Molecular recognition of a VapC toxin by a minibinder

The target, a VapC family toxin of a type II toxin-antitoxin system from Actinomycetota, posed the problem of recognizing a largely helical surface of mixed character. Leucines, alanines and a tryptophan lay among glutamates and short polar loops. A partner had to cover the nonpolar groups closely while accommodating the charges and backbone around them.

Target sequence: MIGGRVLDSTAVRAIASGESEYAAALLAVATELGITLAVPATALEEAWRWSTPAERPWLELLAQASPVVVIDLDSVAARETGLLASDTGHPQTEPATAQSVAVALQRDWPVVTRYPDAVLLLSSKVRTETIP

Starting binder sequence, 93 residues: MKKFTKKALKKLAEKLKDDFNVKVKIDPDPTDDDEDDFTIEFYLKDDDSDEAIYILRNKNGVPEIEYNTDADVDDVKALAADLFFFLRKALKQ

Here is the predicted structure of the unmutated complex.
Amino acid sequence: MIGGRVLDSTAVRAIASGESEYAAALLAVATELGITLAVPATALEEAWRWSTPAERPWLELLAQASPVVVIDLDSVAARETGLLASDTGHPQTEPATAQSVAVALQRDWPVVTRYPDAVLLLSSKVRTETIP
Amino acid sequence: MKKFTKKALKKLAEKLKDDFNVKVKIDPDPTDDDEDDFTIEFYLKDDDSDEAIYILRNKNGVPEIEYNTDADVDDVKALAADLFFFLRKALKQ
């Protein structure tokens, strides 16, 4: 079973910036081996919001890459994401972090992130893979 | 940071014809030392379609890439990762 990974906004930006060998290798391995990279729509939105012009072509290509599945924030996902932040006592958590944790719990996949402490604040059960 | 200079991308587009499953068209031809507006269209090499799958536009020094929304989704996805790594190599990362 190959499994998958959830990319939070920091992971999306690390791939798009082209400045992380770890992030580039993750995309390459996922493409070659068919590992799913789940990108919450809120993580993609946050990456676009903070993007520089130099990052934008890479974000477009990343969003279309074969291993990437963008996870929409439909009404069910919105409820689950919002309640996760509220029920853990952290309603000020950014949507991208909350949806990343929600997707990771649903799929039983680790979150790839630069800031594992922010992820673990919402759930001690979620595994993380830290971007160096 | 890496920049999409027309000259560098033109040289790599020529190399792409031989090494990858991609054809490119650059419009207009670059002039020396100018960072003029340009468009690069990317096609699958053996595809019957005459519509580009990806279009990179450099307008007013700002690069943008987009996929053709009328293109086959499978073609869009098949080319995306290849272009990501090709363009990254092209920009000397």

In the starting design, the binder's second helix lay across the target's Leu27, Trp58, Leu61 and Gln64. Side chains from the binder's third and fourth strands met the target helix running from Pro57 to Gln64, and its amino terminus reached the target's Ala54 and Trp58. Every structure and effect reported here came from computation rather than measurement. Each mutant carried one substitution in the binder and was compared with the best design so far.

1. For the phenylalanine 84 to methionine mutant, binding was expected to be weaker than that of the starting design. On the binder's second helix, Phe84 had lain against the target's Ile15, Leu27, Trp58 and Leu61. Methionine kept most of these partners and reached Leu62, but lost Ile15. A broad, rigid ring probably filled this hydrophobic patch better than a flexible chain.

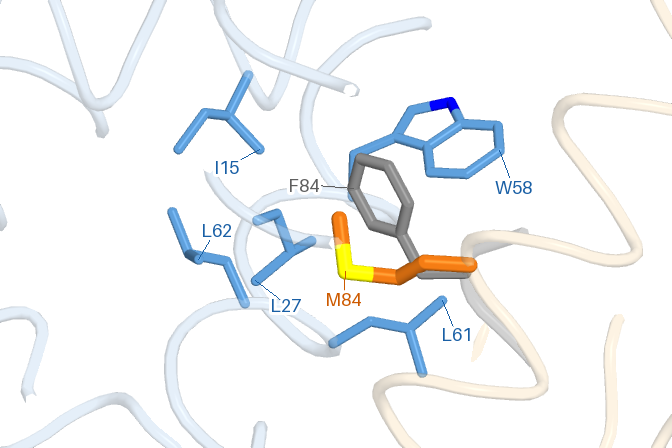
Phenylalanine 84 to methionine, with the old side chain in gray, the new one in orange, and the target's Ile15, Leu27, Trp58, Leu61 and Leu62 in blue. Here and below, any dashes link polar atoms that lie close in one sampled model; the text counts only contacts that most of the models share.

2. The phenylalanine 85 to leucine mutant underperformed the starting design in predicted binding. Both side chains rested on the target's Leu27 and Ala28, and the binder's Ala81 gained a contact with the target's Ala65. The contacts alone did not explain the decline, although leucine may have covered the same patch less completely.

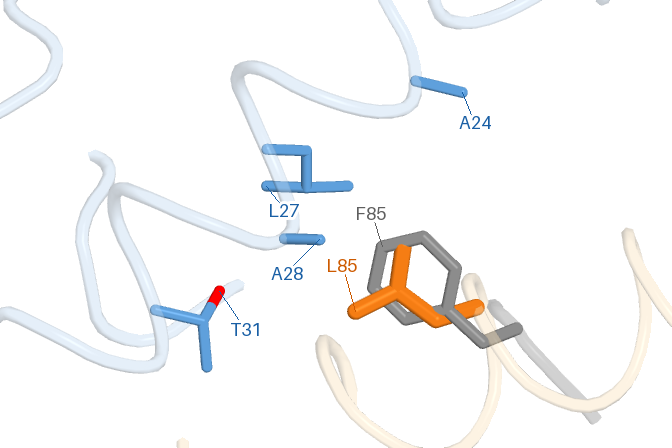
Phenylalanine 85 to leucine, beside the target's Ala24, Leu27, Ala28 and Thr31.

3. Changing lysine 77 to arginine was a predicted gain for binding. Near the beginning of the binder's second helix, lysine had simply leaned on the target's Ser66. Arginine kept that contact and formed hydrogen bonds to the backbone of the target's Ala65, Ser66 and Val68, while the binder's Arg88 gained the target's Ala24. A guanidinium group presents several donors in one plane, which probably suited this run of exposed backbone. The mutant became the best design so far, and Arg77 was carried forward.

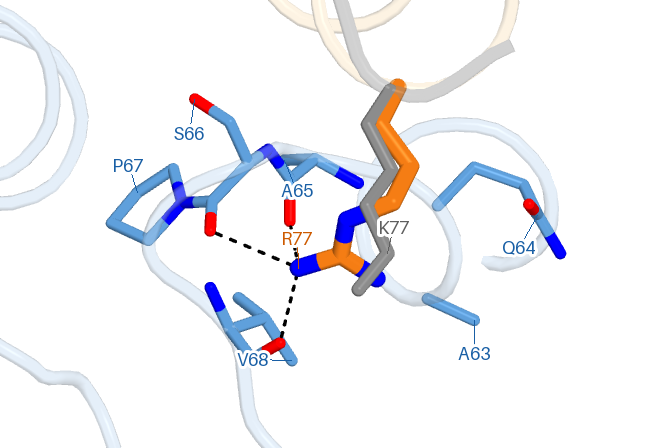
Lysine 77 to arginine, beside the target segment from Ala63 to Val68.

4. In comparison with the best design so far, the binder with leucine 87 changed to methionine showed essentially no change in predicted affinity. Methionine preserved leucine's contact with the target's Trp58 and added Leu61, and the binder's Met1 picked up the target's Ser17. Either long nonpolar chain seemed adequate here, and the added contacts brought no clear benefit. Leu87 was retained.

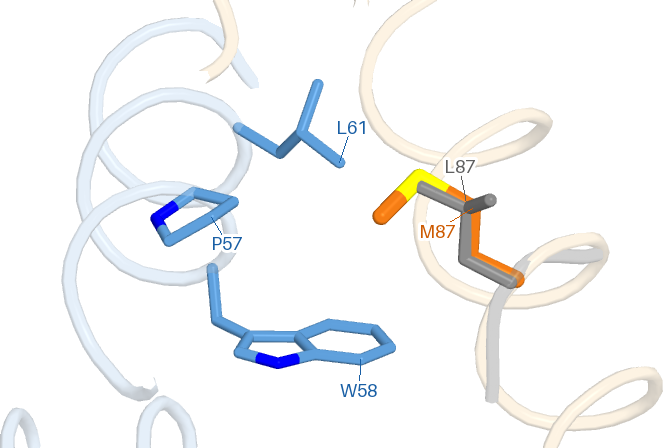
Leucine 87 to methionine, beside the target's Pro57, Trp58 and Leu61.

5. After substitution of tyrosine 54 to isoleucine, the computed affinity was lower. Tyrosine had extended from the binder's third strand to the target's Leu61, whereas isoleucine found no lasting partner, presumably for lack of reach. The binder's Tyr67 gained hydrogen bonds to the backbone of the target's Glu60 and Leu61. However, its Val76 left the target's Gln64, and its Arg77 lost the bond to the target's Ala65.

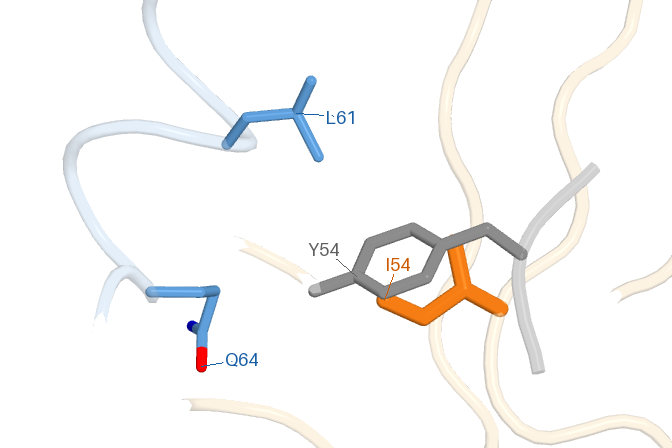
Tyrosine 54 to isoleucine, beside the target's Leu61 and Gln64.

6. Modelling arginine 88 to proline suggested much poorer binding. In the best design so far, Arg88 had a hydrogen bond to the backbone of the target's Gly18, a salt bridge with Glu21, and contacts with Ala24 and Trp58. Proline kept only Trp58, and the binder's Lys92 also lost its salt bridge with the target's Glu21. Proline removed the charge and may have distorted the helix as well, and these effects could not be separated.

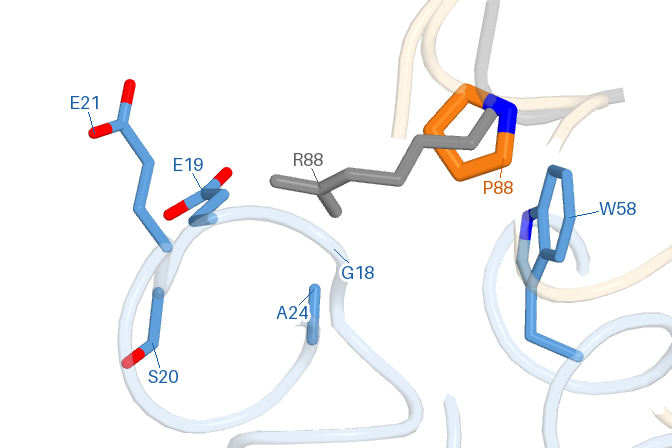
Arginine 88 to proline, beside the target's Gly18 to Glu21, Ala24 and Trp58.

7. For the leucine 83 to glutamine mutant, binding was expected to be far weaker than that of the best design so far. Leu83, in the middle of the binder's second helix, had rested against the target's Leu61. With glutamine, the binder could not be placed reliably on the target. Burying an amide against a hydrocarbon side chain probably cost hydration without supplying a hydrogen-bond partner.

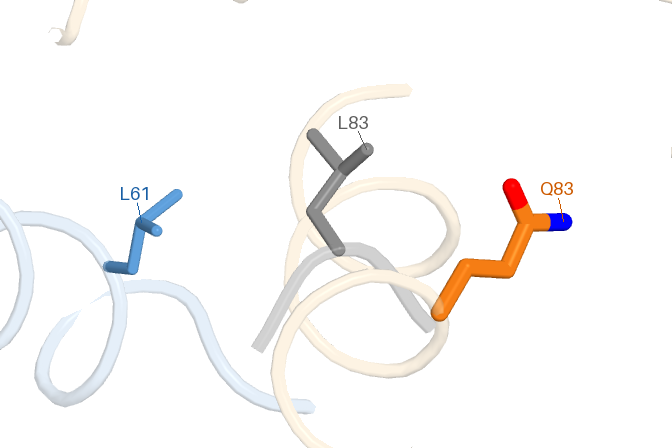
Leucine 83 to glutamine, beside the target's Leu61.

8. The arginine 77 to phenylalanine mutant fell far short of the best design so far in predicted binding. No dependable arrangement of the complex emerged, so the new ring's contacts were unknown. Phenylalanine has no side-chain donor and could not have reproduced arginine's hydrogen bonds to the backbone of the target's Ala65, Ser66 and Val68.

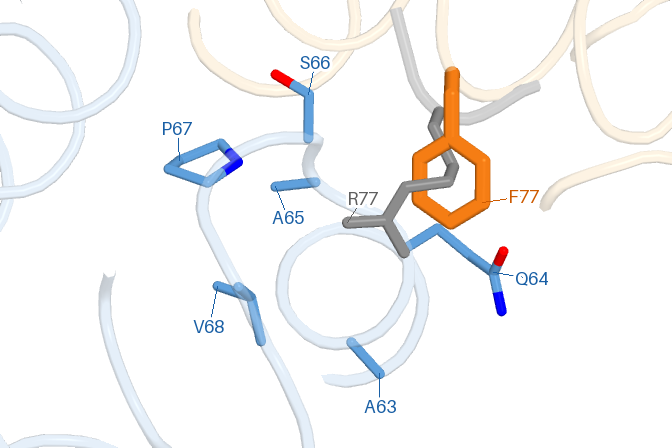
Arginine 77 to phenylalanine, with the mutant laid onto the earlier design's pose beside the target's Ala63 to Val68.

9. Changing alanine 80 to leucine was a large predicted loss for binding. The small side chain of Ala80 had sat against the target's Leu61 and Gln64, and with leucine the binder's position became uncertain. The helices probably approached too closely here to admit a larger group, even a hydrophobic one.

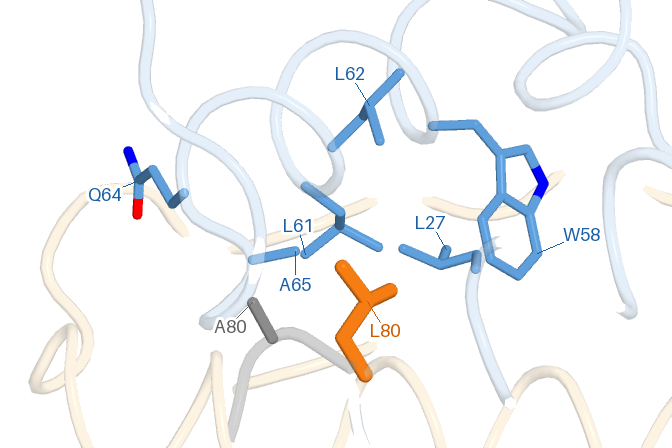
Alanine 80 to leucine, among the target's Leu27, Trp58, Leu61, Leu62, Gln64 and Ala65.

10. In comparison with the best design so far, the binder with tyrosine 54 changed to serine showed a large loss of predicted affinity, and it yielded no trustworthy model of the complex. Serine retained a hydroxyl but lacked the ring that had reached the target's Leu61. Taken with the milder decline for isoleucine, this suggested that the position needed both length and nonpolar surface.

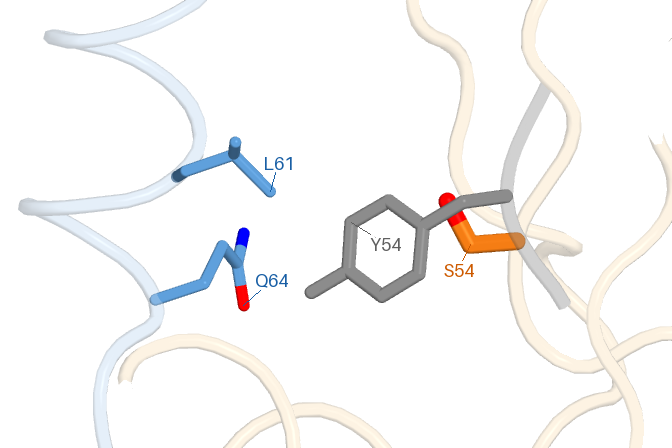
Tyrosine 54 to serine, beside the target's Leu61 and Gln64.

11. After substitution of arginine 77 to methionine, the computed affinity was much lower, and the binding geometry was left unresolved. Methionine is long and flexible, like arginine, but offers neither a charge nor donors for the target backbone at Ala65, Ser66 and Val68. Length alone appeared to be insufficient.

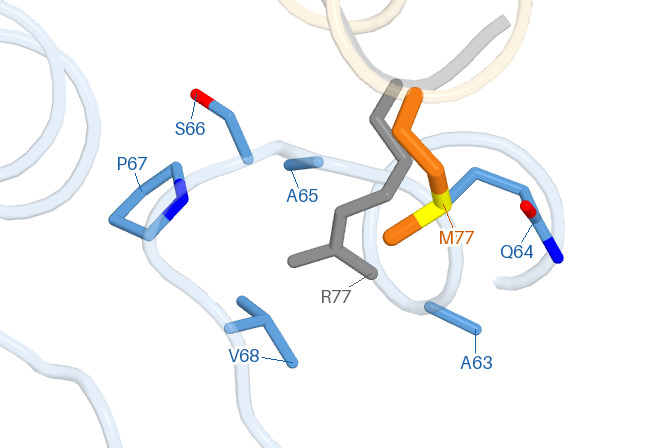
Arginine 77 to methionine, with the mutant laid onto the earlier design's pose beside the target's Ala63 to Val68.

12. Modelling leucine 83 to tyrosine suggested much poorer binding. Tyrosine lost leucine's contact with the target's Leu61, found no stable replacement, and the binder shifted. The binder's Ala81 now met the target's Leu61 and Gln64, and its Asp82 met Thr31. Meanwhile its Ile65 left the target's Glu60, its Val76 left Gln64, and its Arg77 lost the bond to Ala65. Together with the glutamine mutant, this pointed to a space suited to a nonpolar group of about leucine's size.

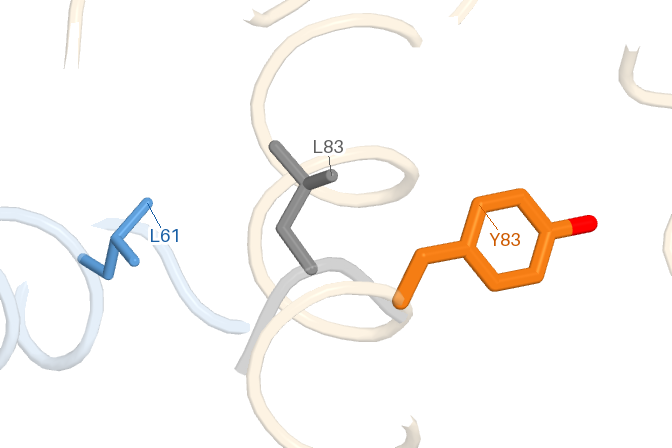
Leucine 83 to tyrosine, beside the target's Leu61.

13. For the leucine 87 to valine mutant, binding was expected to be far weaker than that of the best design so far, and the binder had no well-defined position on the target. Leucine and methionine had both reached the target's Trp58. Valine is shorter, and its branching next to the backbone suits helices poorly, so either property could have been responsible.

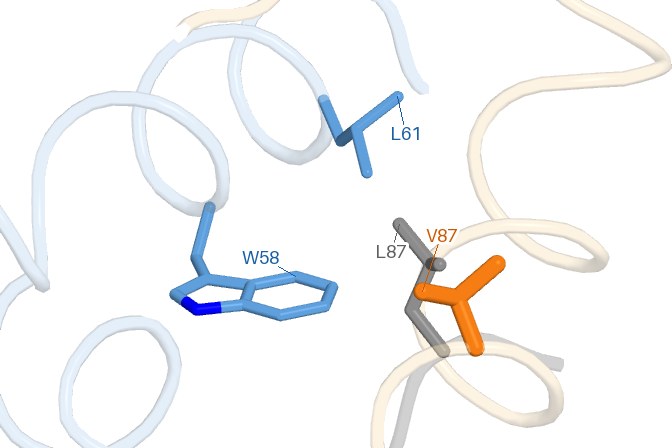
Leucine 87 to valine, beside the target's Trp58 and Leu61.

14. The tyrosine 67 to asparagine mutant greatly underperformed the best design so far in predicted binding. Tyrosine, on the binder's fourth strand, had lain against the target's Gln64, whereas asparagine formed hydrogen bonds to Glu60 and Gln64. The binder's Tyr54, Ala81 and Phe85 also gained contacts, but its Val76 left the target's Gln64 and its Arg88 lost its bonds to the target's Gly18 and Glu21. The new hydrogen bonds, which would have competed with water, apparently did not repay the loss of the ring and of these other interactions.

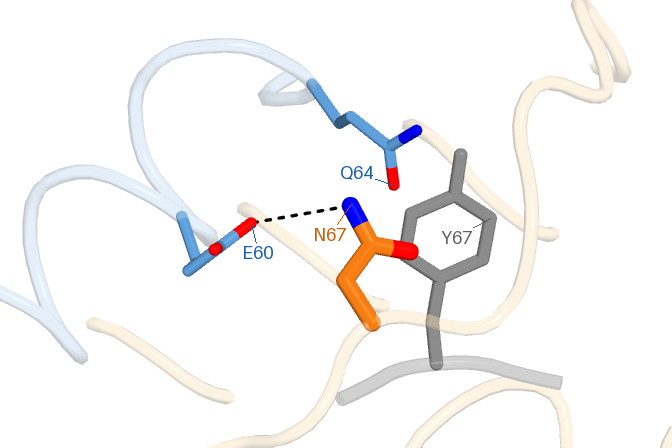
Tyrosine 67 to asparagine, beside the target's Glu60 and Gln64.

15. Changing aspartate 19 to lysine was a predicted loss for binding. Neither side chain, on the binder's first helix, maintained contact with the target. Even so, the binder's Arg88 gave up the target's Gly18, Glu21 and Ala24 and bonded instead to the backbone of Ala16. That rearrangement may have caused the decline, but the contacts did not show how the charge reversal produced it.

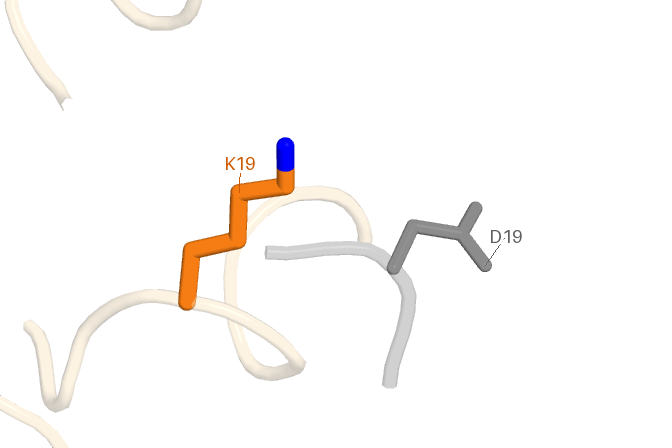
Aspartate 19 to lysine, with the old binder laid onto the new pose and no target residue near enough to be drawn.

16. In comparison with the best design so far, the binder with alanine 81 changed to glutamine showed a loss of predicted affinity. Glutamine kept alanine's contact with the target's Thr31 and added a hydrogen bond to it, while the binder's Arg77 gained the target's Gln64. These gains left the result unexplained, although immobilizing and dehydrating a flexible amide may have cost more than the bond returned.

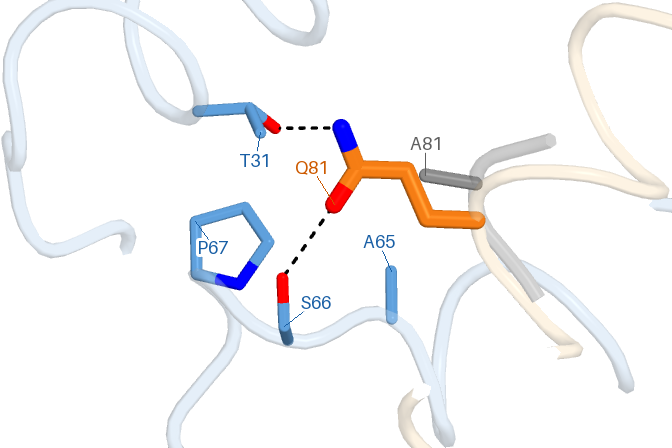
Alanine 81 to glutamine, beside the target's Thr31, Ala65, Ser66 and Pro67.

17. After substitution of arginine 77 to aspartate, the computed affinity was much lower, and no convincing bound structure was obtained. Aspartate is short, negative and an acceptor of hydrogen bonds. It was probably a poor match for the target's Ala65, Ser66 and Val68, whose backbone carbonyls were the likely acceptors for arginine.

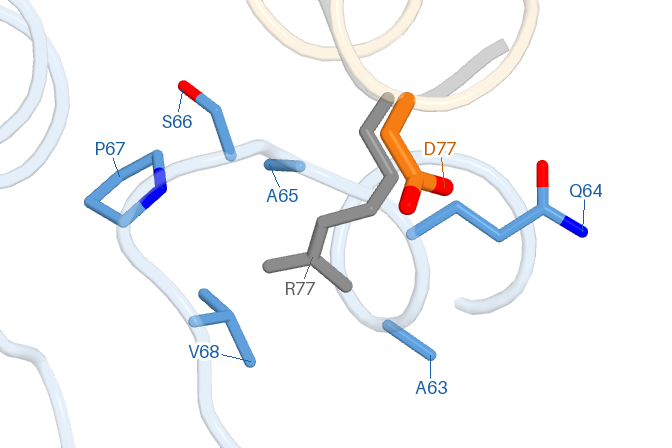
Arginine 77 to aspartate, beside the target segment from Ala63 to Val68.

18. Modelling arginine 77 to tyrosine suggested much poorer binding, again without a reliable placement of the binder. Tyrosine can donate a hydrogen bond, but a lone hydroxyl on a rigid ring was unlikely to span the target's Ala65, Ser66 and Val68 as arginine had. Across all residues tried here, a long, positively charged donor appeared to be preferred, and arginine more than lysine.

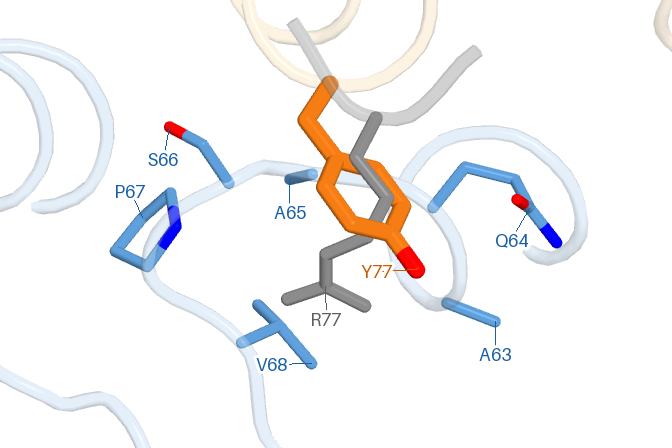
Arginine 77 to tyrosine, beside the target segment from Ala63 to Val68.

19. For the leucine 12 to alanine mutant, binding was expected to be stronger than that of the best design so far. The position lay in the binder's first helix, and neither residue kept up a contact with the target. The binder's Phe85, however, gained the target's Ala24. A smaller side chain may have let the binder's helices settle differently, though the contacts did not establish this. Ala12 was kept.

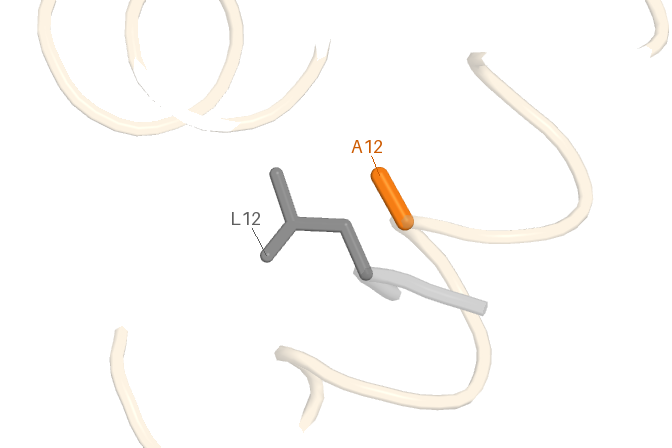
Leucine 12 to alanine, with no target residue near enough to be drawn.

The best design overall combined lysine 77 to arginine with leucine 12 to alanine. Its interface was modelled with confidence, and its predicted binding was far better than that of the starting design.

Final binder sequence: MKKFTKKALKKAAEKLKDDFNVKVKIDPDPTDDDEDDFTIEFYLKDDDSDEAIYILRNKNGVPEIEYNTDADVDDVRALAADLFFFLRKALKQ

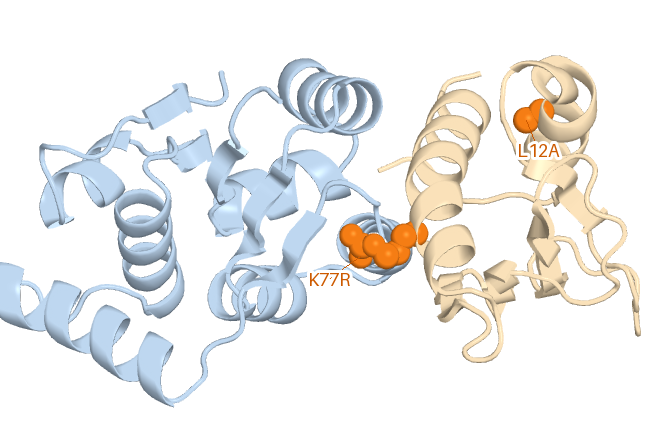
The whole final complex, with the target in pale blue, the binder in pale orange, and the side chains that differ from the start, Ala12 and Arg77, as orange spheres.

The predictions favored a binder that fitted closely over the target's Leu27, Trp58 and Leu61. On the binder's second helix, this meant aromatic rings at 84 and 85, leucine at 83, leucine or methionine at 87, and small alanines at 80 and 81. On its strands, tyrosines at 54 and 67 were preferred against the target's Leu61 and Gln64, respectively. Positive side chains flanked this core: the binder's Arg77 bonded to the target backbone at Ala65, Ser66 and Val68, and its Arg88 and Lys92 paired with the target's Glu21.

The predictions disfavored added bulk at binder position 80, polar or oversized groups at 83, shorter side chains at 54, 67 and 87, proline at 88, and uncharged or acidic residues at 77. New hydrogen bonds from amides at 67 and 81 did not improve computed binding. Away from the interface, alanine was favored at 12 and aspartate at 19, for reasons that remained uncertain.